The target is a DUF2017 family protein from Limisphaerales.

Target sequence: MKLLEKNDKEVVFWLHPDEHKALLLVLNQYPVLKENYQSLTKSQDPKLAEAAQELLRQSLAEQKAENLRFKQNFMVEGRHLKKSGRGWKMILQAHEIERLLQVLNDVRVGLWYQLDCPENTKPTSWLGEDAEKLEKYWMMEISGALEWNLIELMENFGY

Starting binder sequence: MIKFLRKKVFKNPEKVREELIEQLRKDGGKNAEKIMELLEELFEESKDNKEKRRIVQWVMFSVAVAFIELMREKRK

Folding the sequences together gives this model.
């Protein structure tokens, strides 16, 4: 992944074909934790006031709705991704980069949760030959690597 | 064989990428964990060199994408 341009309005990245495929694979996983965010919130602290729990639930639902809207718009042909040579240009405003980082992080953490929260375990020690778990593990690694590349490029540019 | 790939990855990363993906496809994905373990070792060995870490990470991207695509192809 390379940074091509930055101006007051937009940042332009270049994606290798494999990076473009990786990005689409990760975005298609979002949202990873679809159905149970309310159950997780309610089970954490039954002593919280019901009003405070409802405000938290509404805030998380609003963030999820914005992330879904961003994902859908991002994947519309010709809006944020344009074929350029053998790869792709990715064109984002600053707030859209932040939104993309949130989506990537939610995919990574969601997959980490589905893998039963591994600490520092390598795949060969606990995955066996479970293809479904192995696919989730590699998708989690892709999500983290995309995040790392974006953060590093933004830091080098003084973001 | 793995030691051979370790020596080549920083000299010609594009060729190493292609060779690893070819091996992955020939074995039907059975070597995926071994390949990823090698790449994670190379990434850790490169912790003091940002350019080497970028090269290794790019190879890891390519292999991971090839693995996921291969597994999805098998699920027709």
């Amino acid at each position: 992944m390379k940074l091509l341009e930055k101006n007051d309005k937009e940042v332009v990245f270049w994606l290798h074909p494999d990076e473009h495929k990786a990005l689409l694979l990760v975005l298609n996983q979002y949202p990873v934790l679809k159905e149970n965010y309310q159950s997780l919130t309610k089970s954490q602290d039954p002593k919280l006031a019901e009003a405070a729990q409802e405000l938290l639930r509404q805030s998380l639902a609003e963030q999820k709705a914005e992330n879904l809207r961003f994902k859908q718009n991002f994947m519309v042909e010709g809006r944020h991704l344009k074929k350029s040579g053998r790869g792709w240009k990715m064109i984002l405003q600053a707030h859209e980069i932040e939104r993309l980082l949130q989506v990537l992080n939610d995919v990574r953490v969601g997959l980490w949760y589905q893998l039963d929260c591994p600490e520092n375990t390598k795949p060969t020690s606990w995955l066996g030959e479970d293809a479904e778990k192995l696919e989730k593990y590699w998708m989690m690694e892709i999500s983290g690597a995309l995040e790392w590349n974006l953060i590093e490029l933004m830091e080098n540019f003084g973001y | 064989m793995i030691k051979f790939l370790r020596k080549k990855v920083f000299k010609n990363p594009e060729k190493v990428r292609e060779e690893l993906i070819e091996q992955l496809r020939k074995d039907g994905g059975k070597n995926a964990e071994k390949i990823m373990e090698l790449l994670e070792e190379l990434f850790e060995e490169s912790k003091d060199n940002k350019e080497k870490r970028r090269i290794v990470q790019w190879v890891m991207f390519s292999v991971a994408v090839a693995f996921i695509e291969l597994m999805r192809e098998k699920r027709k």

All structures here are computed, and every verdict on binding comes from a prediction of the interface, not a measurement.

The first round makes the edit R75L in the binder's fourth helix, where R75 forms a salt bridge with target E135. The variant is predicted to lose affinity, so the starting design remains the current lead. Leucine finds no lasting partner. The missing charge pair may contribute, as may placing a greasy side chain in polar surroundings.

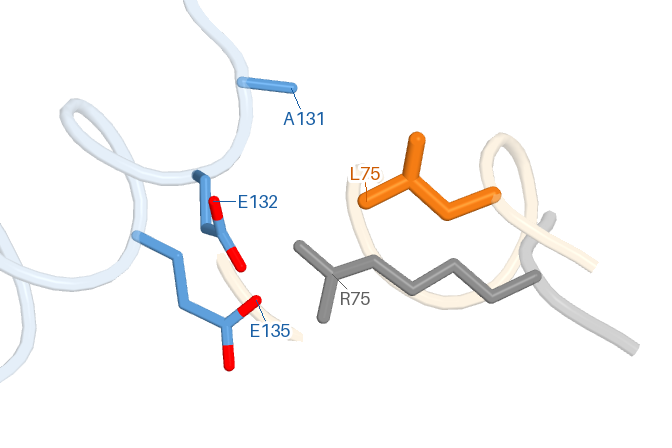
R75L beside target A131, E132 and E135, with the old side chain in gray, the new one in orange and target residues in blue. The close-ups each come from a single predicted structure, whose polar contacts are dashed; the text goes by what most predictions agree on, which may be fewer bonds.

Next comes E37Y, in the binder's third helix, where E37 only grazes target T124. With this edit applied, predicted binding is maintained, and the lead stays. Tyrosine merely brushes target T124 and S125, so its ring apparently finds little to bury itself against.

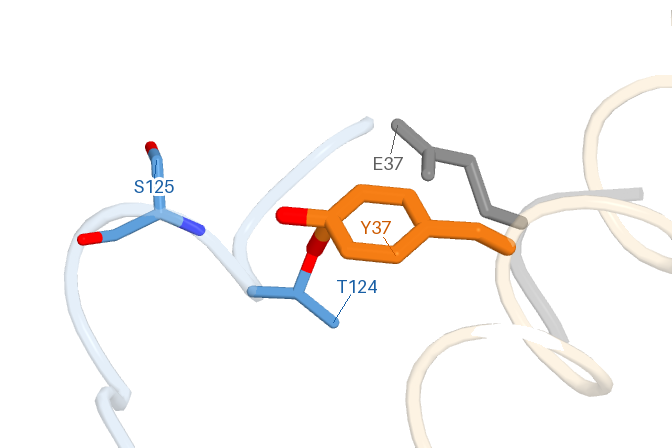
E37Y with target T124 and S125.

The third round combines A32S, F67L and R72Y. Binder A32 sits at the fringe of target L134, F67 rests against target L134, E135 and W138, and R72 pairs with target E135. Modeling suggests that the binder retains its affinity, and the edits are not kept. Serine stays peripheral, leucine still meets L134 and W138, and tyrosine hydrogen-bonds to E135. The replacements may preserve enough of the old roles, though new contacts with target W148 and E152 could mask a cost.

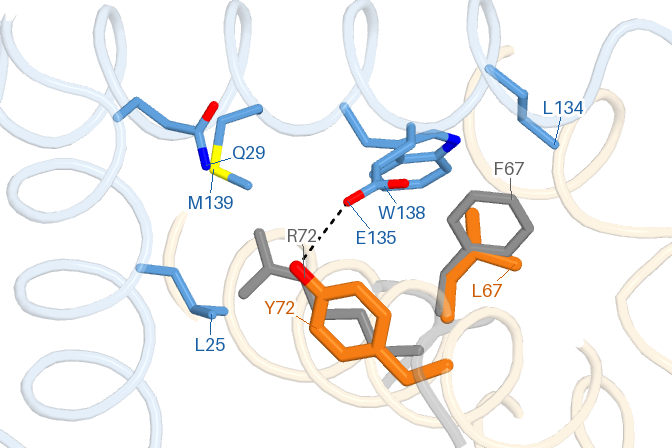
F67L and R72Y with target L25, Q29, L134, E135, W138 and M139.

M36I, R54I and A64S are then tried together. Binder M36 lies against target W138, A64 against target W138 and I142, and R54 has no regular partner. This variant is expected to lose a great deal of affinity and is dropped. The model cannot place it reliably on the target. A branched side chain and a hydroxyl may fit poorly around W138, but no single edit can be blamed.

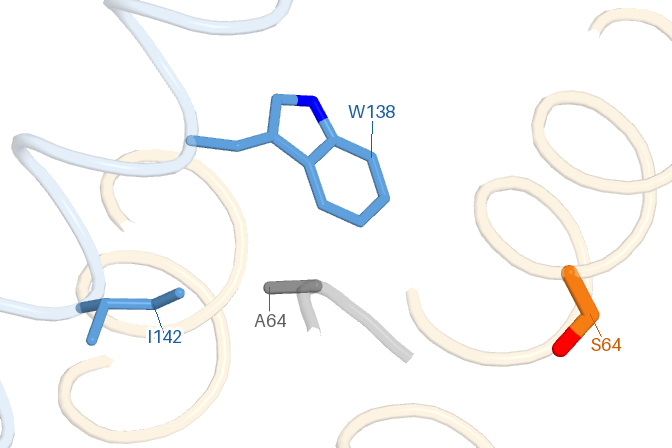
A64S, laid onto the earlier design's pose, with target W138 and I142.

The fifth round is S62Y, replacing a fourth-helix serine that hydrogen-bonds to target D18. With tyrosine there, computed binding is reduced, and the lead is unchanged. The ring leans on target H16 and D18, the hydrogen bond disappears, and binder W58 loses touch with H16. A small polar group probably suits the aspartate better than a bulky ring does.

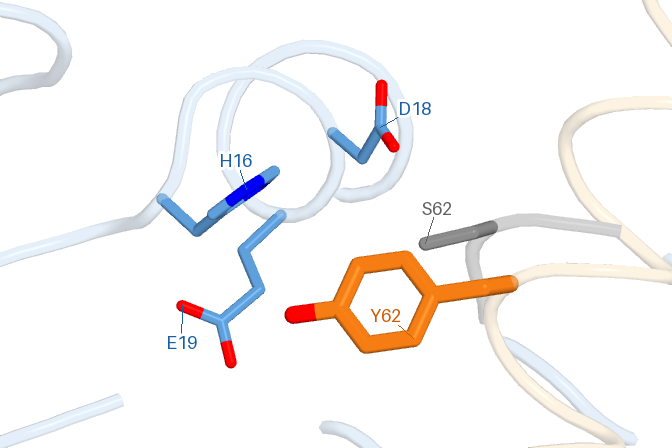
S62Y with target H16, D18 and E19.

F67A removes the binder ring that covers target L134, E135 and W138. Modeling suggests that affinity is retained, and the lead keeps F67. Alanine touches only W138, while binder M71 now reaches target A131 and L134, perhaps compensating. A residue can look well packed and still be dispensable.

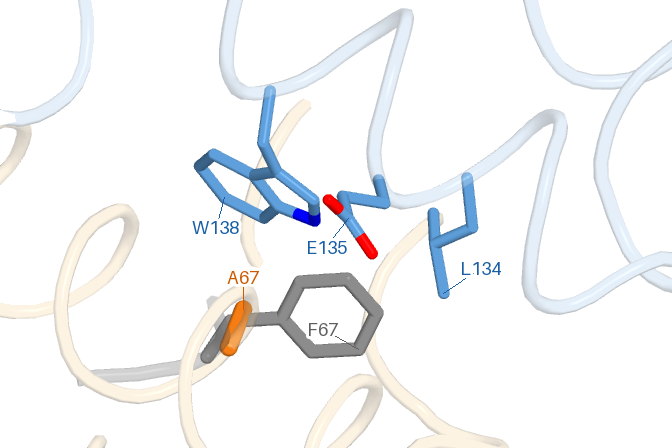
F67A with target L134, E135 and W138.

S62F returns to the binder serine bonded to target D18. The variant is predicted to lose affinity and is set aside. Like tyrosine, phenylalanine settles against target H16 and D18 and takes over from binder W58 at H16. The salt bridge from binder R17 to D18 also goes. Since both rings fare worse, the likely trouble is bulk and the lost serine bond, whether or not the ring carries a hydroxyl.

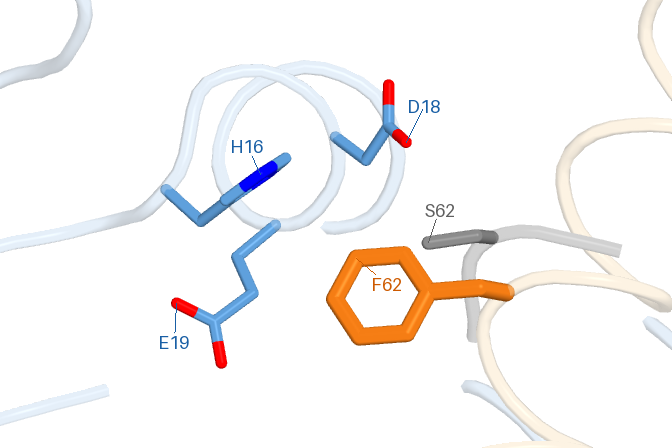
S62F with target H16, D18 and E19.

The eighth round, E33R, reverses the charge of a third-helix residue lying against target L134. With this edit applied, predicted binding is enhanced, and the variant becomes the current lead. Arginine hydrogen-bonds to the backbone of target T124 and G128. Elsewhere, binder Q57 and W58 gain hydrogen bonds to target N149 and H16, respectively. The target loop here carries E129 and D130, so removing a nearby negative charge plausibly helps.

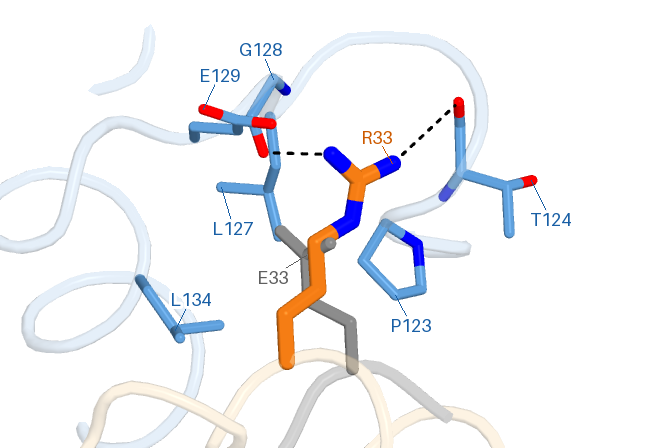
E33R with target P123, T124, L127, G128, E129 and L134.

R33F then replaces that arginine, which holds the target backbone at T124 and G128. Modeling suggests that the binder gains affinity again, and F33 is carried forward. The ring lies across target E129, D130 and L134, and binder A32 now meets target W138. Neither positive charge nor those backbone bonds seem necessary. Both replacements remove the original acid, and phenylalanine probably adds a better cover for the leucine and adjoining loop.

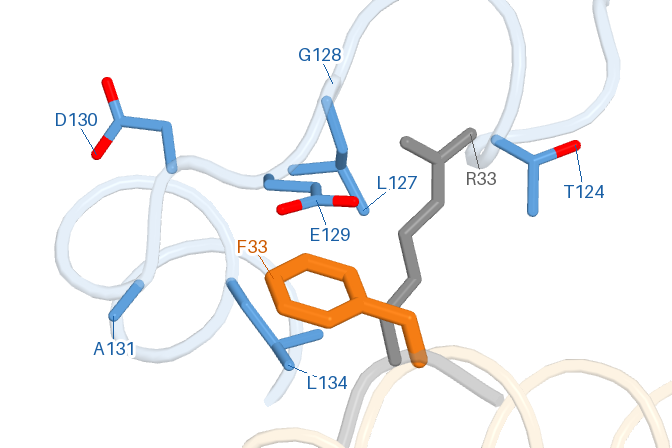
R33F with target T124, L127, G128, E129, D130, A131 and L134.

In the tenth round, W58G strips away a fourth-helix tryptophan that touches and hydrogen-bonds to target H16. The variant is expected to keep the affinity of the current lead, which stays in place. Glycine makes no persistent contact, so the H16 interaction appears to be worth little. That also makes it an unlikely explanation for the losses at binder position 62.

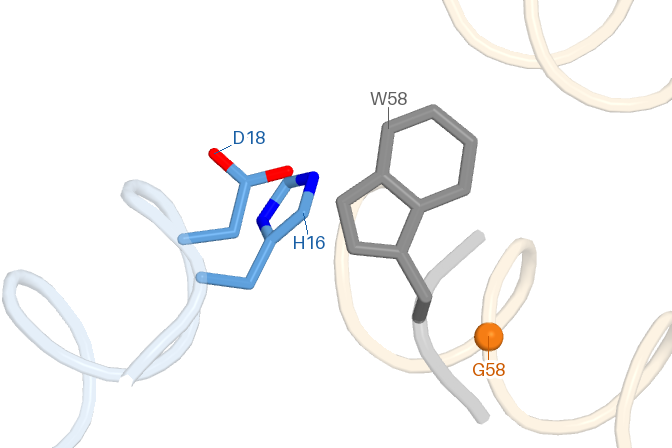
W58G with target H16 and D18.

The next round joins M36L, E37N and R75N. In the current lead, M36 spreads over target P123, L127, L134, Y137 and W138, E37 touches target T124, and R75 pairs with target E135. With these edits applied, computed binding is enhanced, and all three pass into the new lead. Leucine sits against P123, T124 and W138, N37 only skims T124, and N75 has no stable partner. Binder V65 and I68 gain contact with target I142 and W138, respectively, hinting at better seating of the fourth helix, although no edit can be credited alone. The R75 salt bridge is evidently not essential, so the earlier cost of R75L may partly reflect leucine itself.

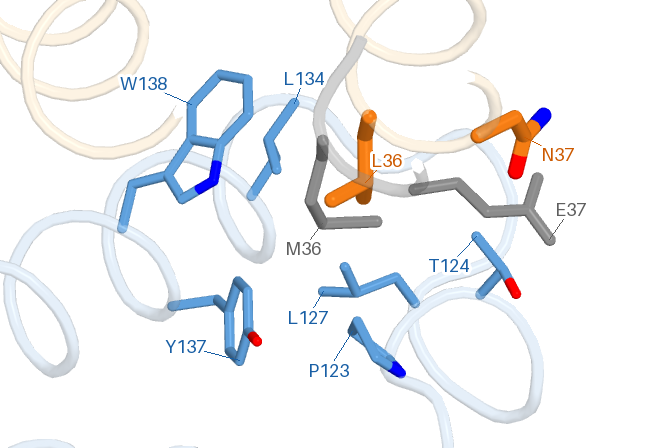
M36L and E37N with target P123, T124, L127, L134, Y137 and W138.

L36F, F61Y and R72K follow. Binder L36 touches target P123, T124 and W138, while F61 nestles among target D18, E19, A22, I142, A145 and L146. Binder R72 bonds to target Q29 and E135. Modeling suggests a large loss of affinity, and the edits are discarded. F36 touches more of the target, but Y61 leaves D18 and A22, and K72 gives up the arginine's bonds. The recently gained V65 and I68 contacts vanish too. Crowding at 36, a hydroxyl in a largely nonpolar pocket and the shorter reach of lysine could each contribute.

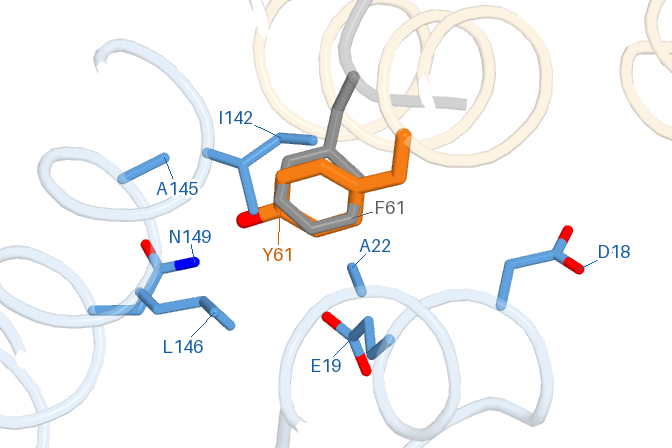
F61Y with target D18, E19, A22, I142, A145, L146 and N149.

The thirteenth round makes E40N, F61I and E69D. Binder E40 rests on target P123, F61 fills the pocket just described, and E69 lies along target K21. The variant is predicted to lose affinity and is not kept. D69 forms a salt bridge with K21, but N40 leaves P123 and I61 reaches only E19 and A145. Binder F33 also slides off target E129 and D130. An underfilled pocket is a plausible cause, though the change at 40 may matter as much.

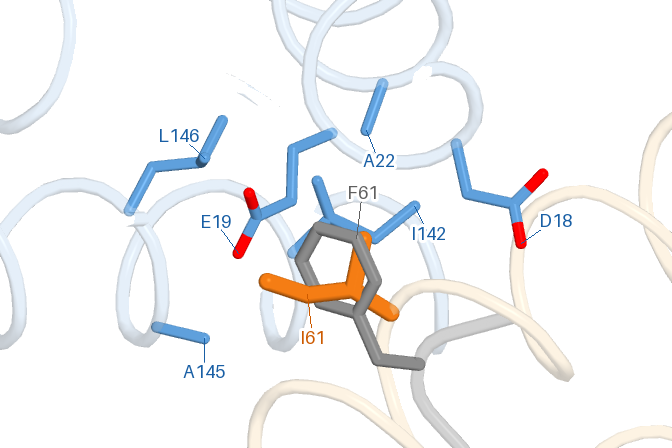
F61I with target D18, E19, A22, I142, A145 and L146.

Another round brings L36Y, A64V and V65D. Binder L36 and A64 both touch target W138, and V65 contacts target K21, A22 and I142. With these edits applied, predicted binding is sharply reduced, so the lead stands. No trustworthy arrangement of the complex emerges. Larger side chains may crowd W138, and burying an aspartate against A22 and I142 would be costly, but these effects cannot be separated.

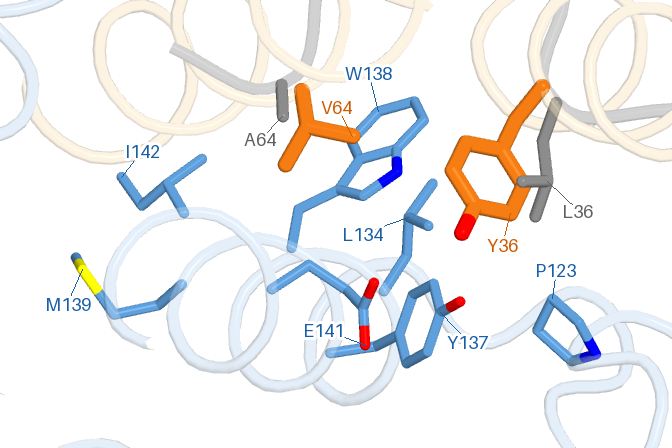
L36Y and A64V, laid onto the earlier design's pose, with target P123, L134, Y137, W138, M139, E141 and I142.

Then come L36A, E40D and R72P. Binder L36 and E40 share target P123, and R72 holds target Q29 and E135. Modeling suggests that the binder loses much of its affinity, and the variant is dropped. Its position on the target is again uncertain. Shortening the side chains could leave a gap beside P123, while proline cannot make arginine's bonds and tends to disrupt a helix.

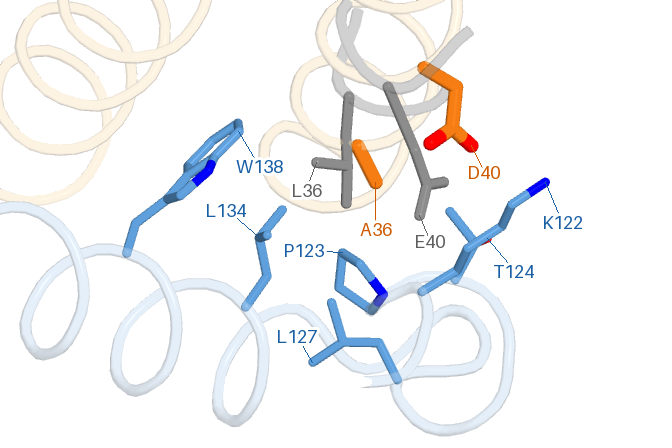
L36A and E40D, laid onto the earlier design's pose, with target K122, P123, T124, L127, L134 and W138.

E40I alone changes the third-helix glutamate resting on target P123. The variant is expected to lose affinity by a wide margin and is not adopted. Isoleucine still touches P123, so the local contact does not explain the drop. Binder F33 again leaves target E129 and D130, and A32 loses target W138, which suggests that the edit shifts how this helix sits.

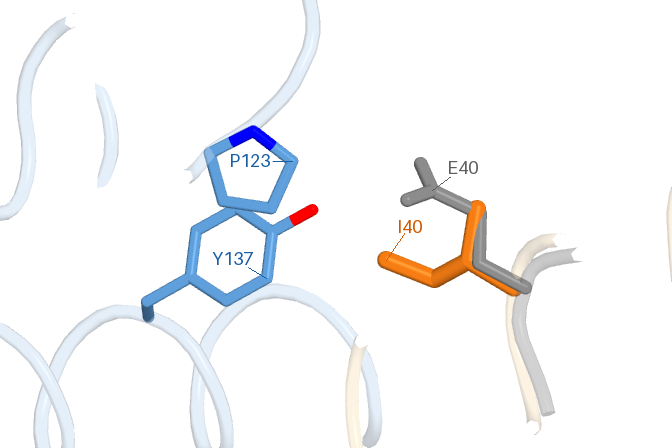
E40I with target P123 and Y137, the old binder laid onto the new pose.

The best design overall is the lead from the eleventh round, carrying E33F, M36L, E37N and R75N. It is predicted to bind far better than the start, with a confidently modeled interface.

Final binder sequence: MIKFLRKKVFKNPEKVREELIEQLRKDGGKNAFKILNLLEELFEESKDNKEKRRIVQWVMFSVAVAFIELMREKNK

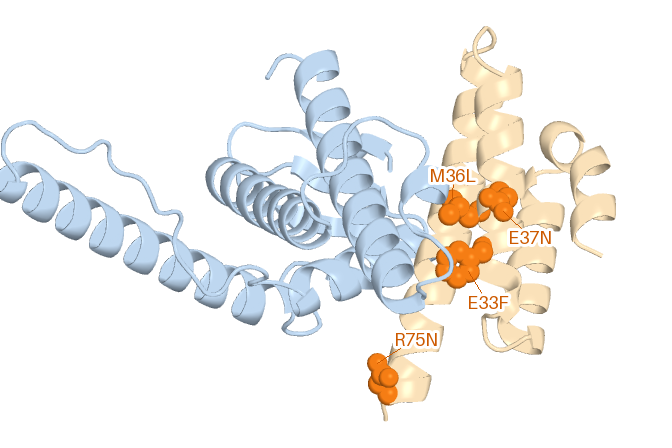
The whole final complex, with the target in pale blue, the binder in pale orange and side chains that differ from the start as orange spheres.

The predictions favor a binder that covers the nonpolar target surface around L134, W138 and I142 with well-fitted side chains. The clearest gain is at binder position 33, where phenylalanine beside the acidic loop outranks arginine, which outranks glutamate. Single edits also support keeping serine at 62, facing target D18, and glutamate at 40, beside target P123.

Evidence from combined edits is less direct. It favors leucine at binder position 36 and alanine at 64 against W138, phenylalanine at 61 in the pocket lined by target A22, I142, A145 and L146, and valine at 65. Arginine at 72 supplies polar bonds to target Q29 and E135, although a variant with tyrosine there holds level. Binder positions 37, 58 and 67 appear tolerant.

The predictions disfavor rings at binder position 62, isoleucine at 40 and leucine at 75. More tentatively, they argue against rings at 36, larger residues at 64, an acid at 65 and proline within the fourth helix.